The target is ORF094, a protein from Megalocytivirus; the chain shown may be only one domain of it.

Target sequence: MSHVVHRRICVPMNIVAPAYGNVQMTQSVIEQYIMRTQHNTLCSEVPNSLVTAVREVLVKRVHACDIIGMNMHVPVCFTVDVCVPMVPDEAVITYVFDTGVYAVSDFKEVLVVASGATDKGVMQCCGVPCVPGHSIAYQPIEWKLGTRATRHVFLIVAKHKCT

The binder is a nanobody, numbered straight along its chain, as is the target.

Starting design: EVQLVESGGGLVQAGGSLRLFCAASGFISDDDFGAWLRQAPGKRREWVALITFGGKTFYADSVKDRFTISRDNAKNTVSLQMNSLKPEDTAIYFCARFPFGEPGLWGQGTQVTVSS

A model of the two together, with the target as the first chain:
């Protein structure tokens, strides 16, 4: 889902300095900084969301931005794609437990709990044993925000969704 | 190295109750889930109960409405209350903790014996 956001971003002057005096170069440097730094951040405009992509960065008034301390304060408009934790989705199985499977996608770590249908101690995925490397469809039932190193991830508990 | 230690097992008459405790010897991330499994003689280990980091609970059909799993994050424990015990509940009961993205941690088990 795409959203247009308006923010004032603090850009370190050492990022801007190589382009100083050239408006187009300064704008390009700032746009790339925003695309790099806004990825995987919380999106306050959409509740419970992480930015999965940044698109269409528009930097206005680059020649009139305030410099405060070692930062340029840049008003920007940009489009973000976001993900949310409580929508049905698919993830790739990485580990199979007695009690369910652990599955992952780019911004989500998912525990899909066994709903009682284990055959020979192996969780069933629509009547077929769940296997690492295969996708599993799920319905979220609870989530929390987690952190891996410096990246945000949604930690999700879900049920298997067989369709 | 974190270790899980089960306690509270023993011998009980059918229809009786027991409470199992699982204590961890060190830090476990609060984004884990806790579980109890059991293994009866000559049978495969089976899942019994699970509790998520948010406190939602799940039970095997054979124990639903008789067993209650709970957790106390302040004491770093997971517990299993077992009521209306039947001889077929006789097994070694294992505690497990599963932090997201990591291999599971397992206890050594505690014996529960239900006499008829």
């Amino acid at each position: 889902m795409s959203h247009v956001v308006h923010r004032r971003i603090c850009v370190p002057m050492n990022i801007v300095a190589p382009a100083y005096g050239n408006v187009q170069m300064t704008q390009s440097v700032i746009e790339q900084y925003i695309m790099r730094t806004q990825h995987n951040t919380l999106c306050s405009e959409v509740p419970n969301s992480l930015v999965t992509a940044v698109r269409e960065v528009l930097v206005k008034r680059v020649h009139a931005c305030d410099i405060i301390g070692m930062n340029m304060h840049v008003p920007v408009c940009f489009t973000v794609d976001v993900c949310v934790p409580m929508v049905p989705d698919e993830a790739v199985i990485t580990y199979v437990f007695d009690t369910g499977v652990y599955a992952v996608s780019d911004f989500k770590e998912v525990l899909v709990v066994a709903s009682g249908a284990t055959d020979k101690g192996v969780m069933q995925c629509c009547g077929v044993p769940c296997v690492p490397g295969h996708s599993i469809a799920y319905q979220p039932i609870e989530w929390k925000l987690g952190t891996r190193a410096t990246r945000h991830v949604f930690l999700i508990v879900a049920k298997h969704k067989c369709t | 190295e974190v270790q899980l230690v089960e306690s509270g097992g023993g011998l009980v008459q059918a229809g009786g109750s027991l409470r199992l405790f699982c204590a961890a010897s060190g830090f476990i991330s609060d984004d884990d889930f806790g579980a109890w499994l059991r293994q009866a003689p000559g049978k495969r280990r089976e899942w019994v109960a699970l509790i998520t980091f948010g406190g939602k609970t799940f039970y095997a059909d054979s124990v639903k409405d008789r067993f209650t799993i709970s957790r106390d994050n302040a004491k770093n424990t997971v517990s299993l209350q077992m009521n209306s015990l039947k001889p077929e509940d006789t097994a070694i009961y294992f505690c497990a903790r599963f932090p997201f993205g990591e291999p599971g941690l397992w206890g050594q088990g505690t014996q529960v014996t239900v006499s008829s």

In the starting model, all three binding loops and part of the framework touch the target. Phenylalanine 100 (Phe100), in the third loop, lies against the target's Tyr102, Glu109, Val110, Leu111, Leu155 and Ile156. The second loop runs along the target's Ile141 to Lys144, with Phe53 also reaching its Val157. In the first loop, Asp30 and Asp31 form salt bridges with the target's Lys144 and Arg148. Framework Arg45 pairs with the target's Asp98.

Nothing here was measured in a laboratory: the structures and the verdicts on each change are all computed. Each round is compared with the baseline, the best design so far.

## Round 1: positions 31 and 100

The changes are aspartate 31 to glutamate and phenylalanine 100 to valine. Predicted affinity falls far below that of the baseline, which stays. Asp31 touches the target's Lys144 and Leu155 and pairs with its Arg148; Phe100 covers the target's nonpolar patch around Leu111 and Leu155. The model finds no reliable placement for the variant, so its new contacts cannot be read. Valine is much smaller than phenylalanine and probably covers less of that patch.

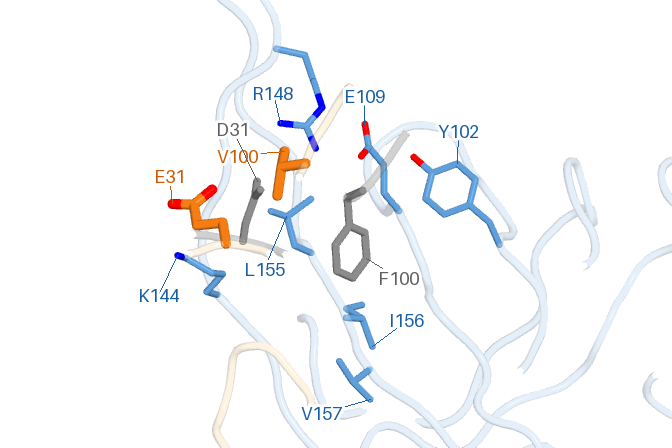
Aspartate 31 to glutamate and phenylalanine 100 to valine, laid onto the earlier design's pose, with old side chains gray, new ones orange and the target's residues, including Lys144, Arg148 and Leu155, blue. Dashes in these pictures mark polar contacts in a single prediction; the discussion ignores those that don't recur across predictions.

## Round 2: positions 54 and 100

The changes are glycine 54 to leucine and phenylalanine 100 to methionine. With them, the binder is predicted to bind the target far less avidly, and the baseline stays. Gly54, in the second loop, makes a hydrogen bond from its backbone to the target's Glu142. Phe100 is the broad third-loop contact. The variant's pose is again unsettled, so the contacts cannot say which change matters more. Leucine's bulk may crowd a spot where glycine has no side chain.

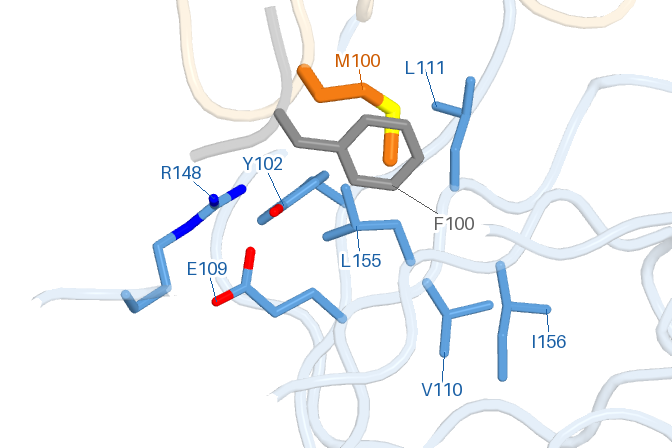
Phenylalanine 100 to methionine, beside the target's Glu109, Leu111, Leu155 and Ile156.

## Round 3: positions 54 and 98

The changes are glycine 54 to aspartate and phenylalanine 98 to methionine. At a quick pass, the pair seems to hurt predicted binding badly, so the baseline stays. Gly54 sits beside the target's Glu142, while Phe98, in the third loop, rests on the target's Phe97. No dependable pose emerges. A likely factor is charge: aspartate brings a second negative group close to Glu142.

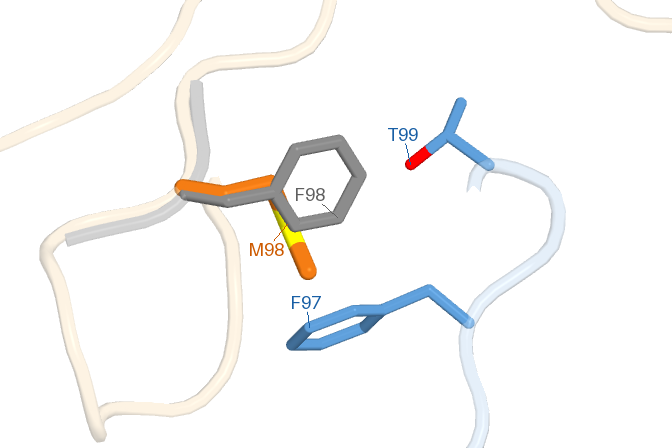
Phenylalanine 98 to methionine, laid onto the earlier design's pose, near the target's Phe97 and Thr99.

## Round 4: positions 50, 98 and 100

The changes are leucine 50 to glutamate, phenylalanine 98 to tyrosine and phenylalanine 100 to leucine. The modelled complex seems far more loosely bound, and the baseline stays. Leu50, in the second loop, touches the target's Thr99; Phe98 meets its Phe97; Phe100 spans its Tyr102 to Leu111 stretch, plus Leu155 and Ile156. The model cannot place the variant with confidence, so the three effects cannot be separated. Glutamate's charge is probably a poor swap for a nonpolar contact.

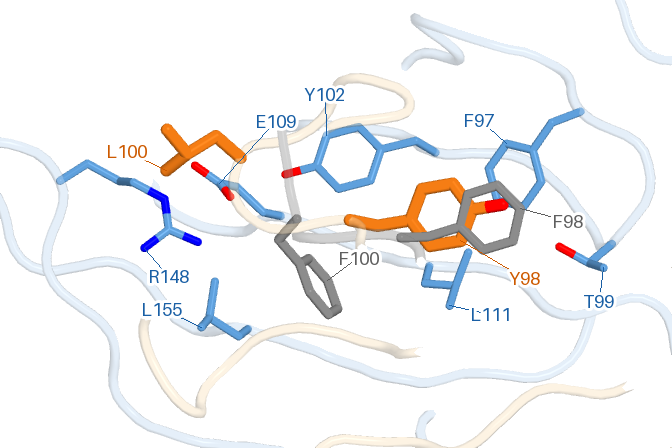
Phenylalanine 98 to tyrosine and phenylalanine 100 to leucine, with the target's Phe97, Thr99, Leu111 and Leu155.

## Round 5: positions 33 and 104

The changes are phenylalanine 33 to asparagine and glycine 104 to proline. Predicted affinity stands above that of the baseline, and this design becomes the new one. In the first loop, Phe33 touches the target's Phe97 and Leu111; Asn33 keeps only Leu111. In the third loop, Gly104 has no steady contact, whereas Pro104 meets the target's Tyr95 and Phe97. Asp31 loses its salt bridge with the target's Arg148. Proline's added nonpolar contact may outweigh these losses, though the two changes were not tested apart.

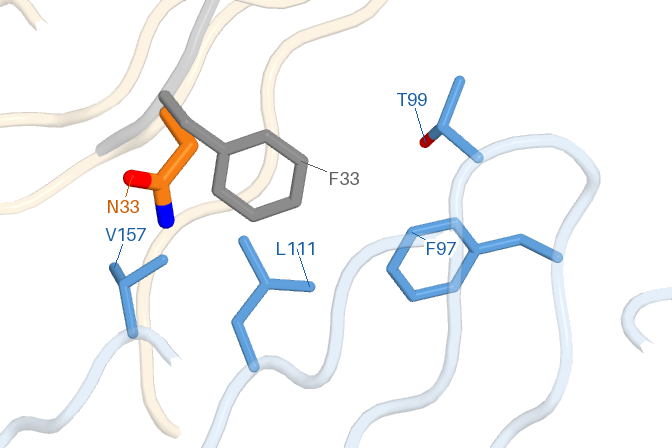
Phenylalanine 33 to asparagine, near the target's Phe97, Thr99, Leu111 and Val157.

## Round 6: positions 33, 54 and 98

The changes are asparagine 33 to tryptophan, glycine 54 to lysine and phenylalanine 98 to valine. The binder may well bind the target just as before, by prediction, and the baseline stays. Trp33 touches the target's Phe97 and Thr99 as well as Leu111. Lys54 keeps the backbone bond to the target's Glu142, and its side chain adds contact there and a hydrogen bond to the backbone of Trp143. Val98 loses its steady hold on the target's Phe97. Gains and losses may simply cancel.

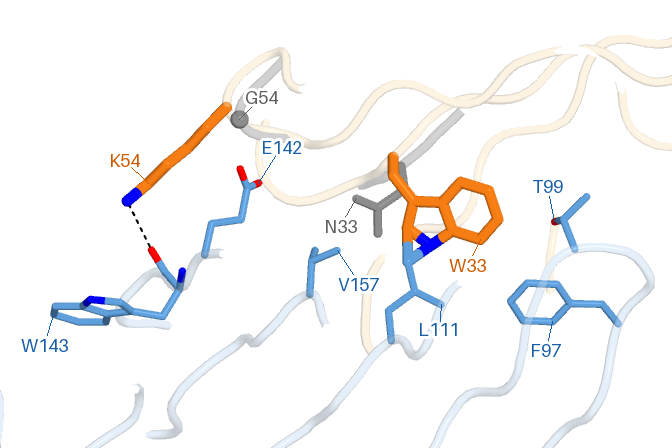
Asparagine 33 to tryptophan and glycine 54 to lysine, with the target's Phe97, Leu111, Glu142 and Trp143.

## Round 7: positions 58, 98 and 100

The changes are phenylalanine 58 to tyrosine, phenylalanine 98 to alanine and phenylalanine 100 to arginine. On a quick pass, they seem to hurt predicted binding severely; the baseline stays. Phe58, in the second loop, touches the target's Ile141, and Phe98 its Phe97. Phe100 now also has a backbone hydrogen bond to the target's Arg148. The variant has no trustworthy pose. Arginine would put positive charge in a largely nonpolar area close to Arg148, a plausible handicap.

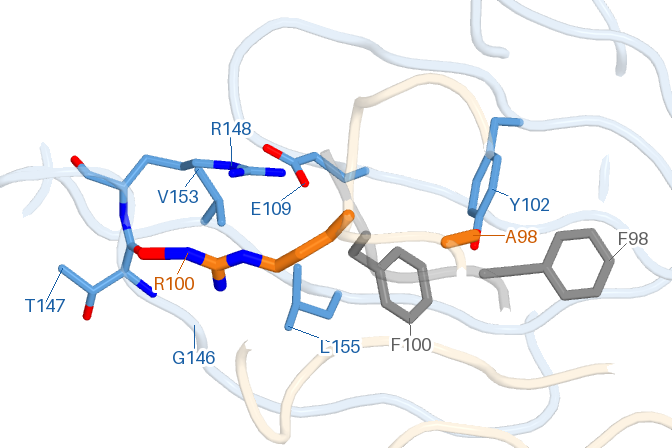
Phenylalanine 98 to alanine and phenylalanine 100 to arginine, with the target's Tyr102, Glu109, Arg148 and Leu155.

## Round 8: positions 58 and 100

The changes are phenylalanine 58 to aspartate and phenylalanine 100 to glycine. The complex is predicted to be much more loosely bound, and the baseline stays. This time the contacts are legible. Asp58 trades the target's Ile141 for a salt bridge with its Lys159, and the side chain of Lys56 gains a hydrogen bond to the backbone of Ile141. But Gly100 only grazes the target's Arg148, and Leu50 loses Val113. The new polar bonds probably do not repay the lost nonpolar contact.

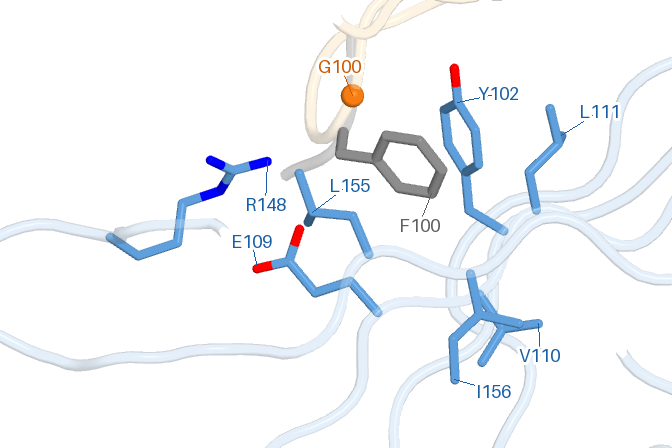
Phenylalanine 100 to glycine, near the target's Val110, Leu111, Arg148 and Leu155.

## Round 9: positions 31, 53 and 98

The changes are aspartate 31 to glutamine, phenylalanine 53 to glycine and phenylalanine 98 to valine. Predicted affinity drops far below that of the baseline, which stays. Phe53, in the second loop, covers the target's Glu142, Trp143, Lys144 and Val157; Asp31 touches Lys144 and Leu155. The variant's position is too uncertain to read. Glycine has no side chain to cover what Phe53 covered, which may be a large part of the loss.

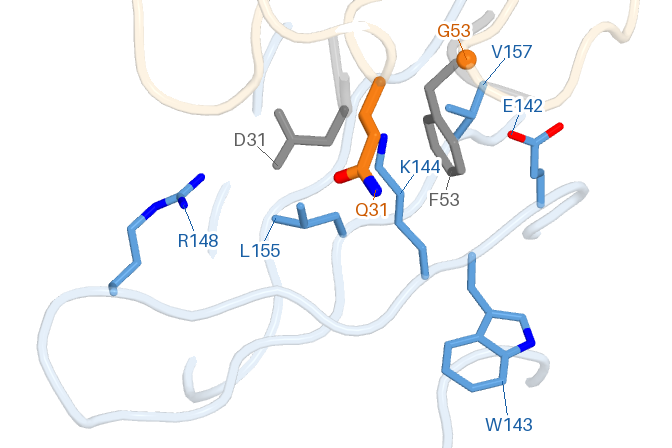
Aspartate 31 to glutamine and phenylalanine 53 to glycine, with the target's Trp143, Lys144, Leu155 and Val157.

## Round 10: positions 53, 54 and 100

The changes are phenylalanine 53 to tyrosine, glycine 54 to aspartate and phenylalanine 100 to threonine. The binder may well hold the target far less avidly, the prediction suggests, and the baseline stays. All three positions have contacts to lose: Phe53 across Glu142 to Lys144 of the target, Gly54 at Glu142, and Phe100 on the nonpolar patch. No firm pose replaces them. Threonine is small and partly polar, so it probably suits that patch poorly.

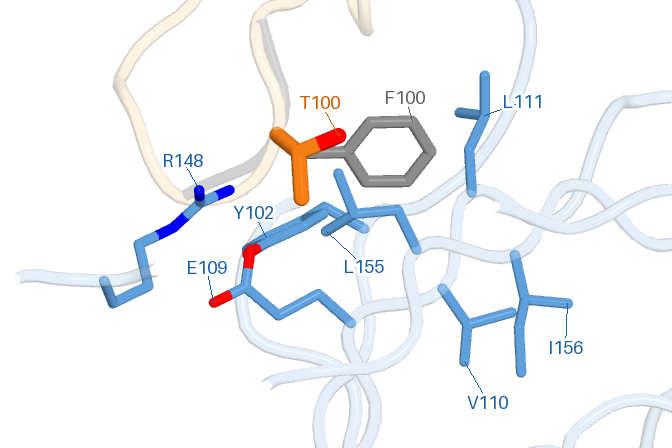
Phenylalanine 100 to threonine, laid onto the earlier design's pose, with the target's Tyr102, Val110, Leu111 and Ile156.

## Round 11: positions 98 and 104

The changes are phenylalanine 98 to tyrosine and proline 104 to alanine. On a quick pass, the pair seems neutral for predicted binding, and the baseline stays. Tyr98 still rests on the target's Phe97, as another aromatic ring plausibly can. Ala104 loses the contacts with the target's Tyr95 and Phe97. Elsewhere, Lys56 gains contact with Glu142 and Phe100 with Tyr102, which may compensate.

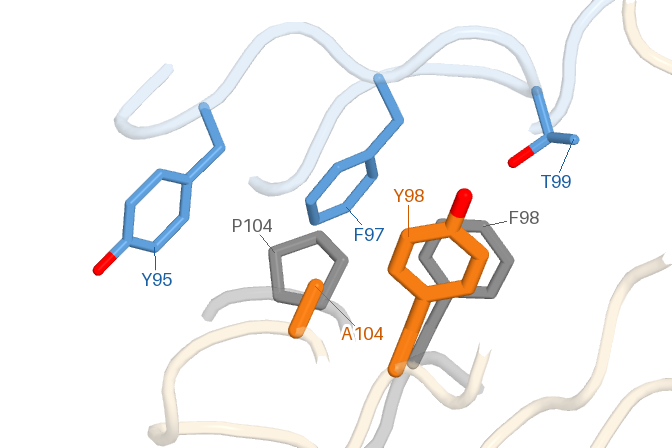
Phenylalanine 98 to tyrosine and proline 104 to alanine, with the target's Tyr95, Phe97 and Thr99.

## Round 12: positions 31, 54 and 56

The changes are aspartate 31 to leucine, glycine 54 to arginine and lysine 56 to isoleucine. The complex seems more loosely bound in the prediction, by a plain margin, so the baseline stays. Leu31 still touches the target's Lys144 and Leu155, but without a negative charge to set against the lysine. Arg54 swaps the backbone bond to Glu142 for side-chain contact there and a hydrogen bond to the backbone of Trp143. Ile56 touches Glu142, and Phe58 gains Lys159. Phe100, though unchanged, loses the target's Glu109 and Val110, which may explain part of the drop.

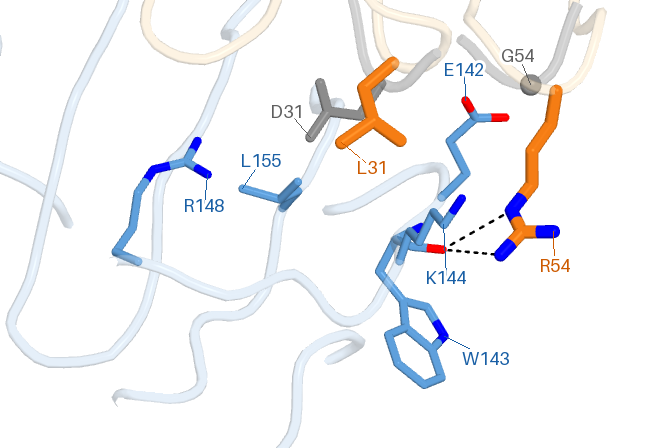
Aspartate 31 to leucine and glycine 54 to arginine, with the target's Glu142, Trp143, Lys144 and Leu155.

## Round 13: positions 31, 54 and 100

The changes are aspartate 31 to leucine, glycine 54 to tyrosine and phenylalanine 100 to tryptophan. Predicted affinity stands far below that of the baseline, which stays. Tryptophan is aromatic and nonpolar like Phe100, yet the model reaches no confident arrangement. Its larger ring system may not fit where phenylalanine does, but the other two changes could equally be responsible.

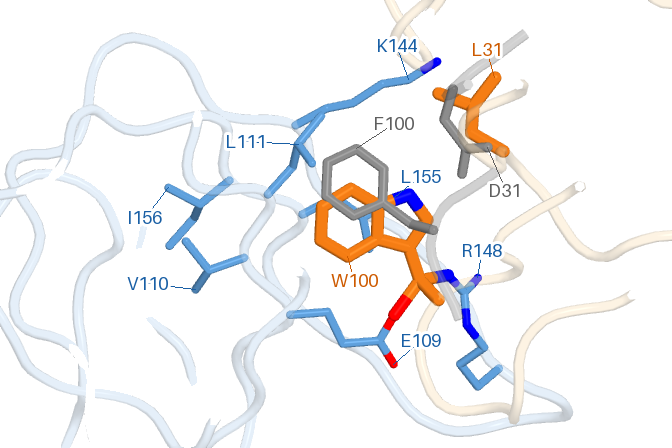
Aspartate 31 to leucine and phenylalanine 100 to tryptophan, with the target's Leu111, Lys144, Arg148 and Leu155.

## Round 14: positions 54, 56 and 100

The changes are glycine 54 to alanine, lysine 56 to arginine and phenylalanine 100 to proline. The binder is expected to bind the target much less avidly, and the baseline stays. Lys56 makes only light contact with the target's Ile141 and Glu142, and arginine keeps its positive charge. Proline, however, lacks the aromatic ring of Phe100, a likelier source of trouble. With no settled pose, this remains a guess.

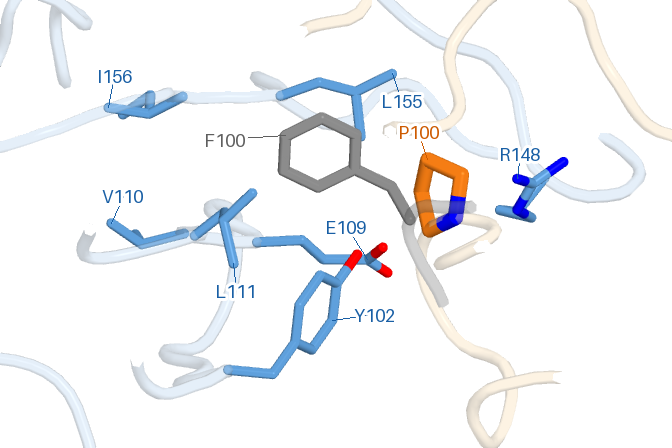
Phenylalanine 100 to proline, near the target's Glu109, Leu111, Arg148 and Leu155.

## Round 15: positions 98 and 100

The changes are phenylalanine 98 to glutamine and phenylalanine 100 to leucine. A quick pass suggests they hurt predicted binding, plainly though not drastically; the baseline stays. Gln98 still touches the target's Phe97. Leu100 keeps Leu111 and Leu155 but loses Glu109, Val110, Ile156 and the backbone bond to Arg148. Lys56 gains Glu142, while Asp31 loses Lys144. Leucine is nonpolar but smaller than phenylalanine, which probably accounts for its narrower reach.

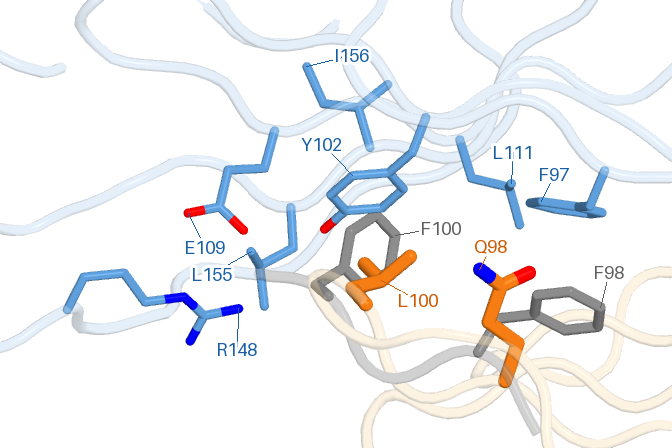
Phenylalanine 98 to glutamine and phenylalanine 100 to leucine, with the target's Phe97, Leu111, Arg148 and Leu155.

## Round 16: positions 52, 54 and 56

The changes are threonine 52 to tyrosine, glycine 54 to arginine and lysine 56 to arginine. The modelled complex seems far more loosely bound, and the baseline stays. Thr52, in the second loop, has a hydrogen bond to the target's Glu142 and touches its Val157. Tyrosine also carries a hydroxyl but is far bulkier, so crowding is possible. The pose is unresolved, and no single change can be blamed.

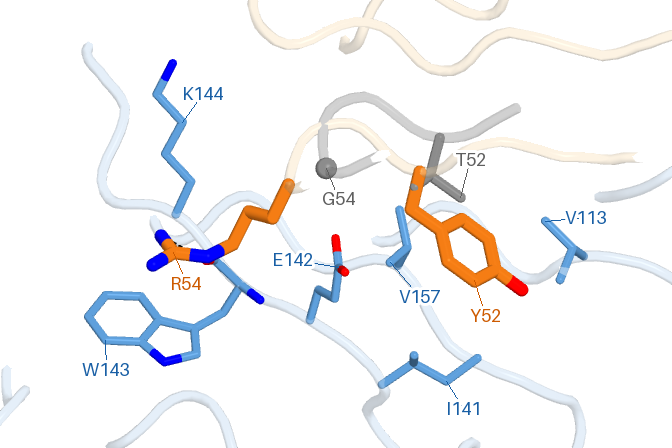
Threonine 52 to tyrosine and glycine 54 to arginine, with the target's Ile141, Glu142, Trp143 and Val157.

## Round 17: positions 33, 98 and 99

The changes are asparagine 33 to leucine, phenylalanine 98 to leucine and proline 99 to leucine. Predicted affinity stands above that of the baseline, and this design takes its place. Leu33 keeps the target's Leu111 and adds Val157. Leu98 keeps Phe97 and adds Thr99. Leu99 lightly meets Tyr102 and Leu111, where Pro99 had no steady contact. The side chain of Lys56 gains a hydrogen bond to the backbone of Ile141, and Phe100 regains Tyr102, while Trp47 loses Thr99. The wider nonpolar contact probably helps, but the three leucines share the credit.

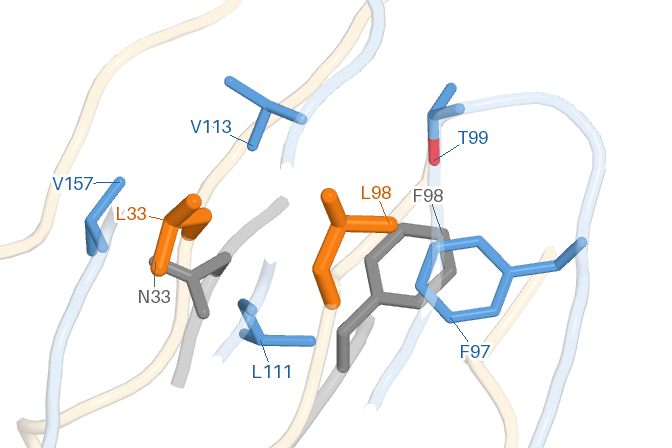
Asparagine 33 to leucine and phenylalanine 98 to leucine, with the target's Phe97, Thr99, Leu111 and Val157.

## Round 18: positions 30, 54 and 55

The changes are aspartate 30 to leucine, glycine 54 to isoleucine and glycine 55 to serine. The binder may well bind the target far less avidly, by prediction, and the baseline stays. Asp30 has both a salt bridge and a backbone hydrogen bond to the target's Lys144; Gly54 has its backbone bond to Glu142, which Gly55 barely meets. The variant has no dependable pose. Leucine cannot form the salt bridge, a probable cost.

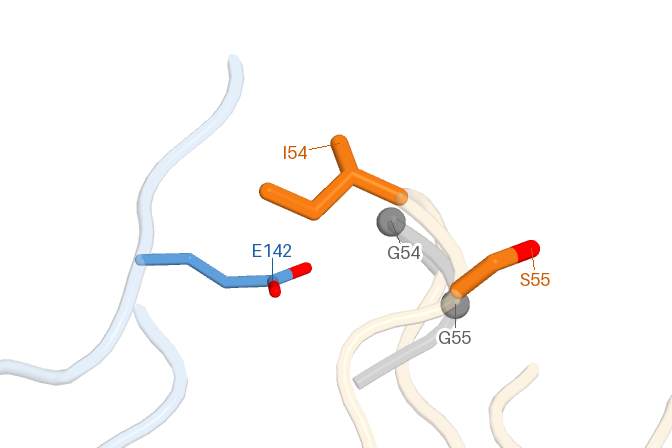
Glycine 54 to isoleucine and glycine 55 to serine, beside the target's Glu142.

## The best design

The design from round 17 is the overall best, predicted to bind far better than the starting one, with moderate confidence in its modelled interface. It differs from the start by leucines at 33, 98 and 99 and proline at 104.

Final design: EVQLVESGGGLVQAGGSLRLFCAASGFISDDDLGAWLRQAPGKRREWVALITFGGKTFYADSVKDRFTISRDNAKNTVSLQMNSLKPEDTAIYFCARLLFGEPPLWGQGTQVTVSS

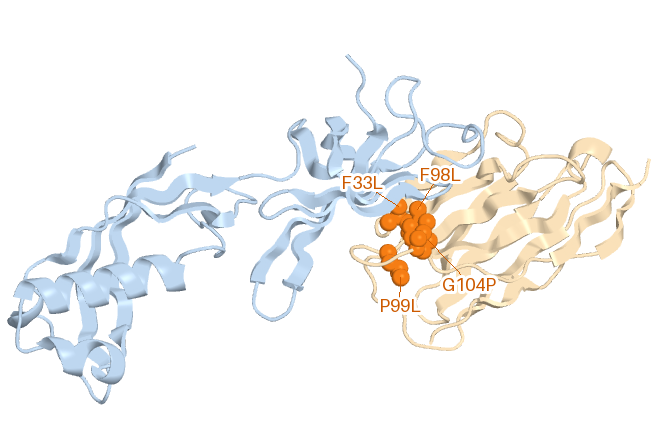
The whole final complex, with the target pale blue, the binder pale orange and the side chains that differ from the start shown as orange spheres.

## What this target wants from a binder

The predictions favor phenylalanine at 100, against the target's nonpolar patch of Val110, Leu111, Leu155 and Ile156. Every substitute there, whether smaller, polar, charged or larger, came out worse, though always alongside other changes. Position 33 is more forgiving, and leucine is in the best design. Position 98, on the target's Phe97, accepts leucine, and tyrosine or valine in some combinations. Proline at 104 appears in both improvements, yet alanine there, paired with Tyr98, cost nothing clear.

Along the target's Glu142 to Lys144, the predictions favor keeping Phe53 for nonpolar cover, Thr52, and a small glycine at 54. Lysine was the only replacement at 54 that held level; aspartate, facing Glu142, failed in both its combinations. Acidic side chains at 30 and 31 suit the target's Lys144, and no replacement for either held up. What to avoid, then, is shrinking or charging position 100, adding negative charge beside Glu142, and removing it beside Lys144. Since most changes came in groups, these remain leanings rather than rules.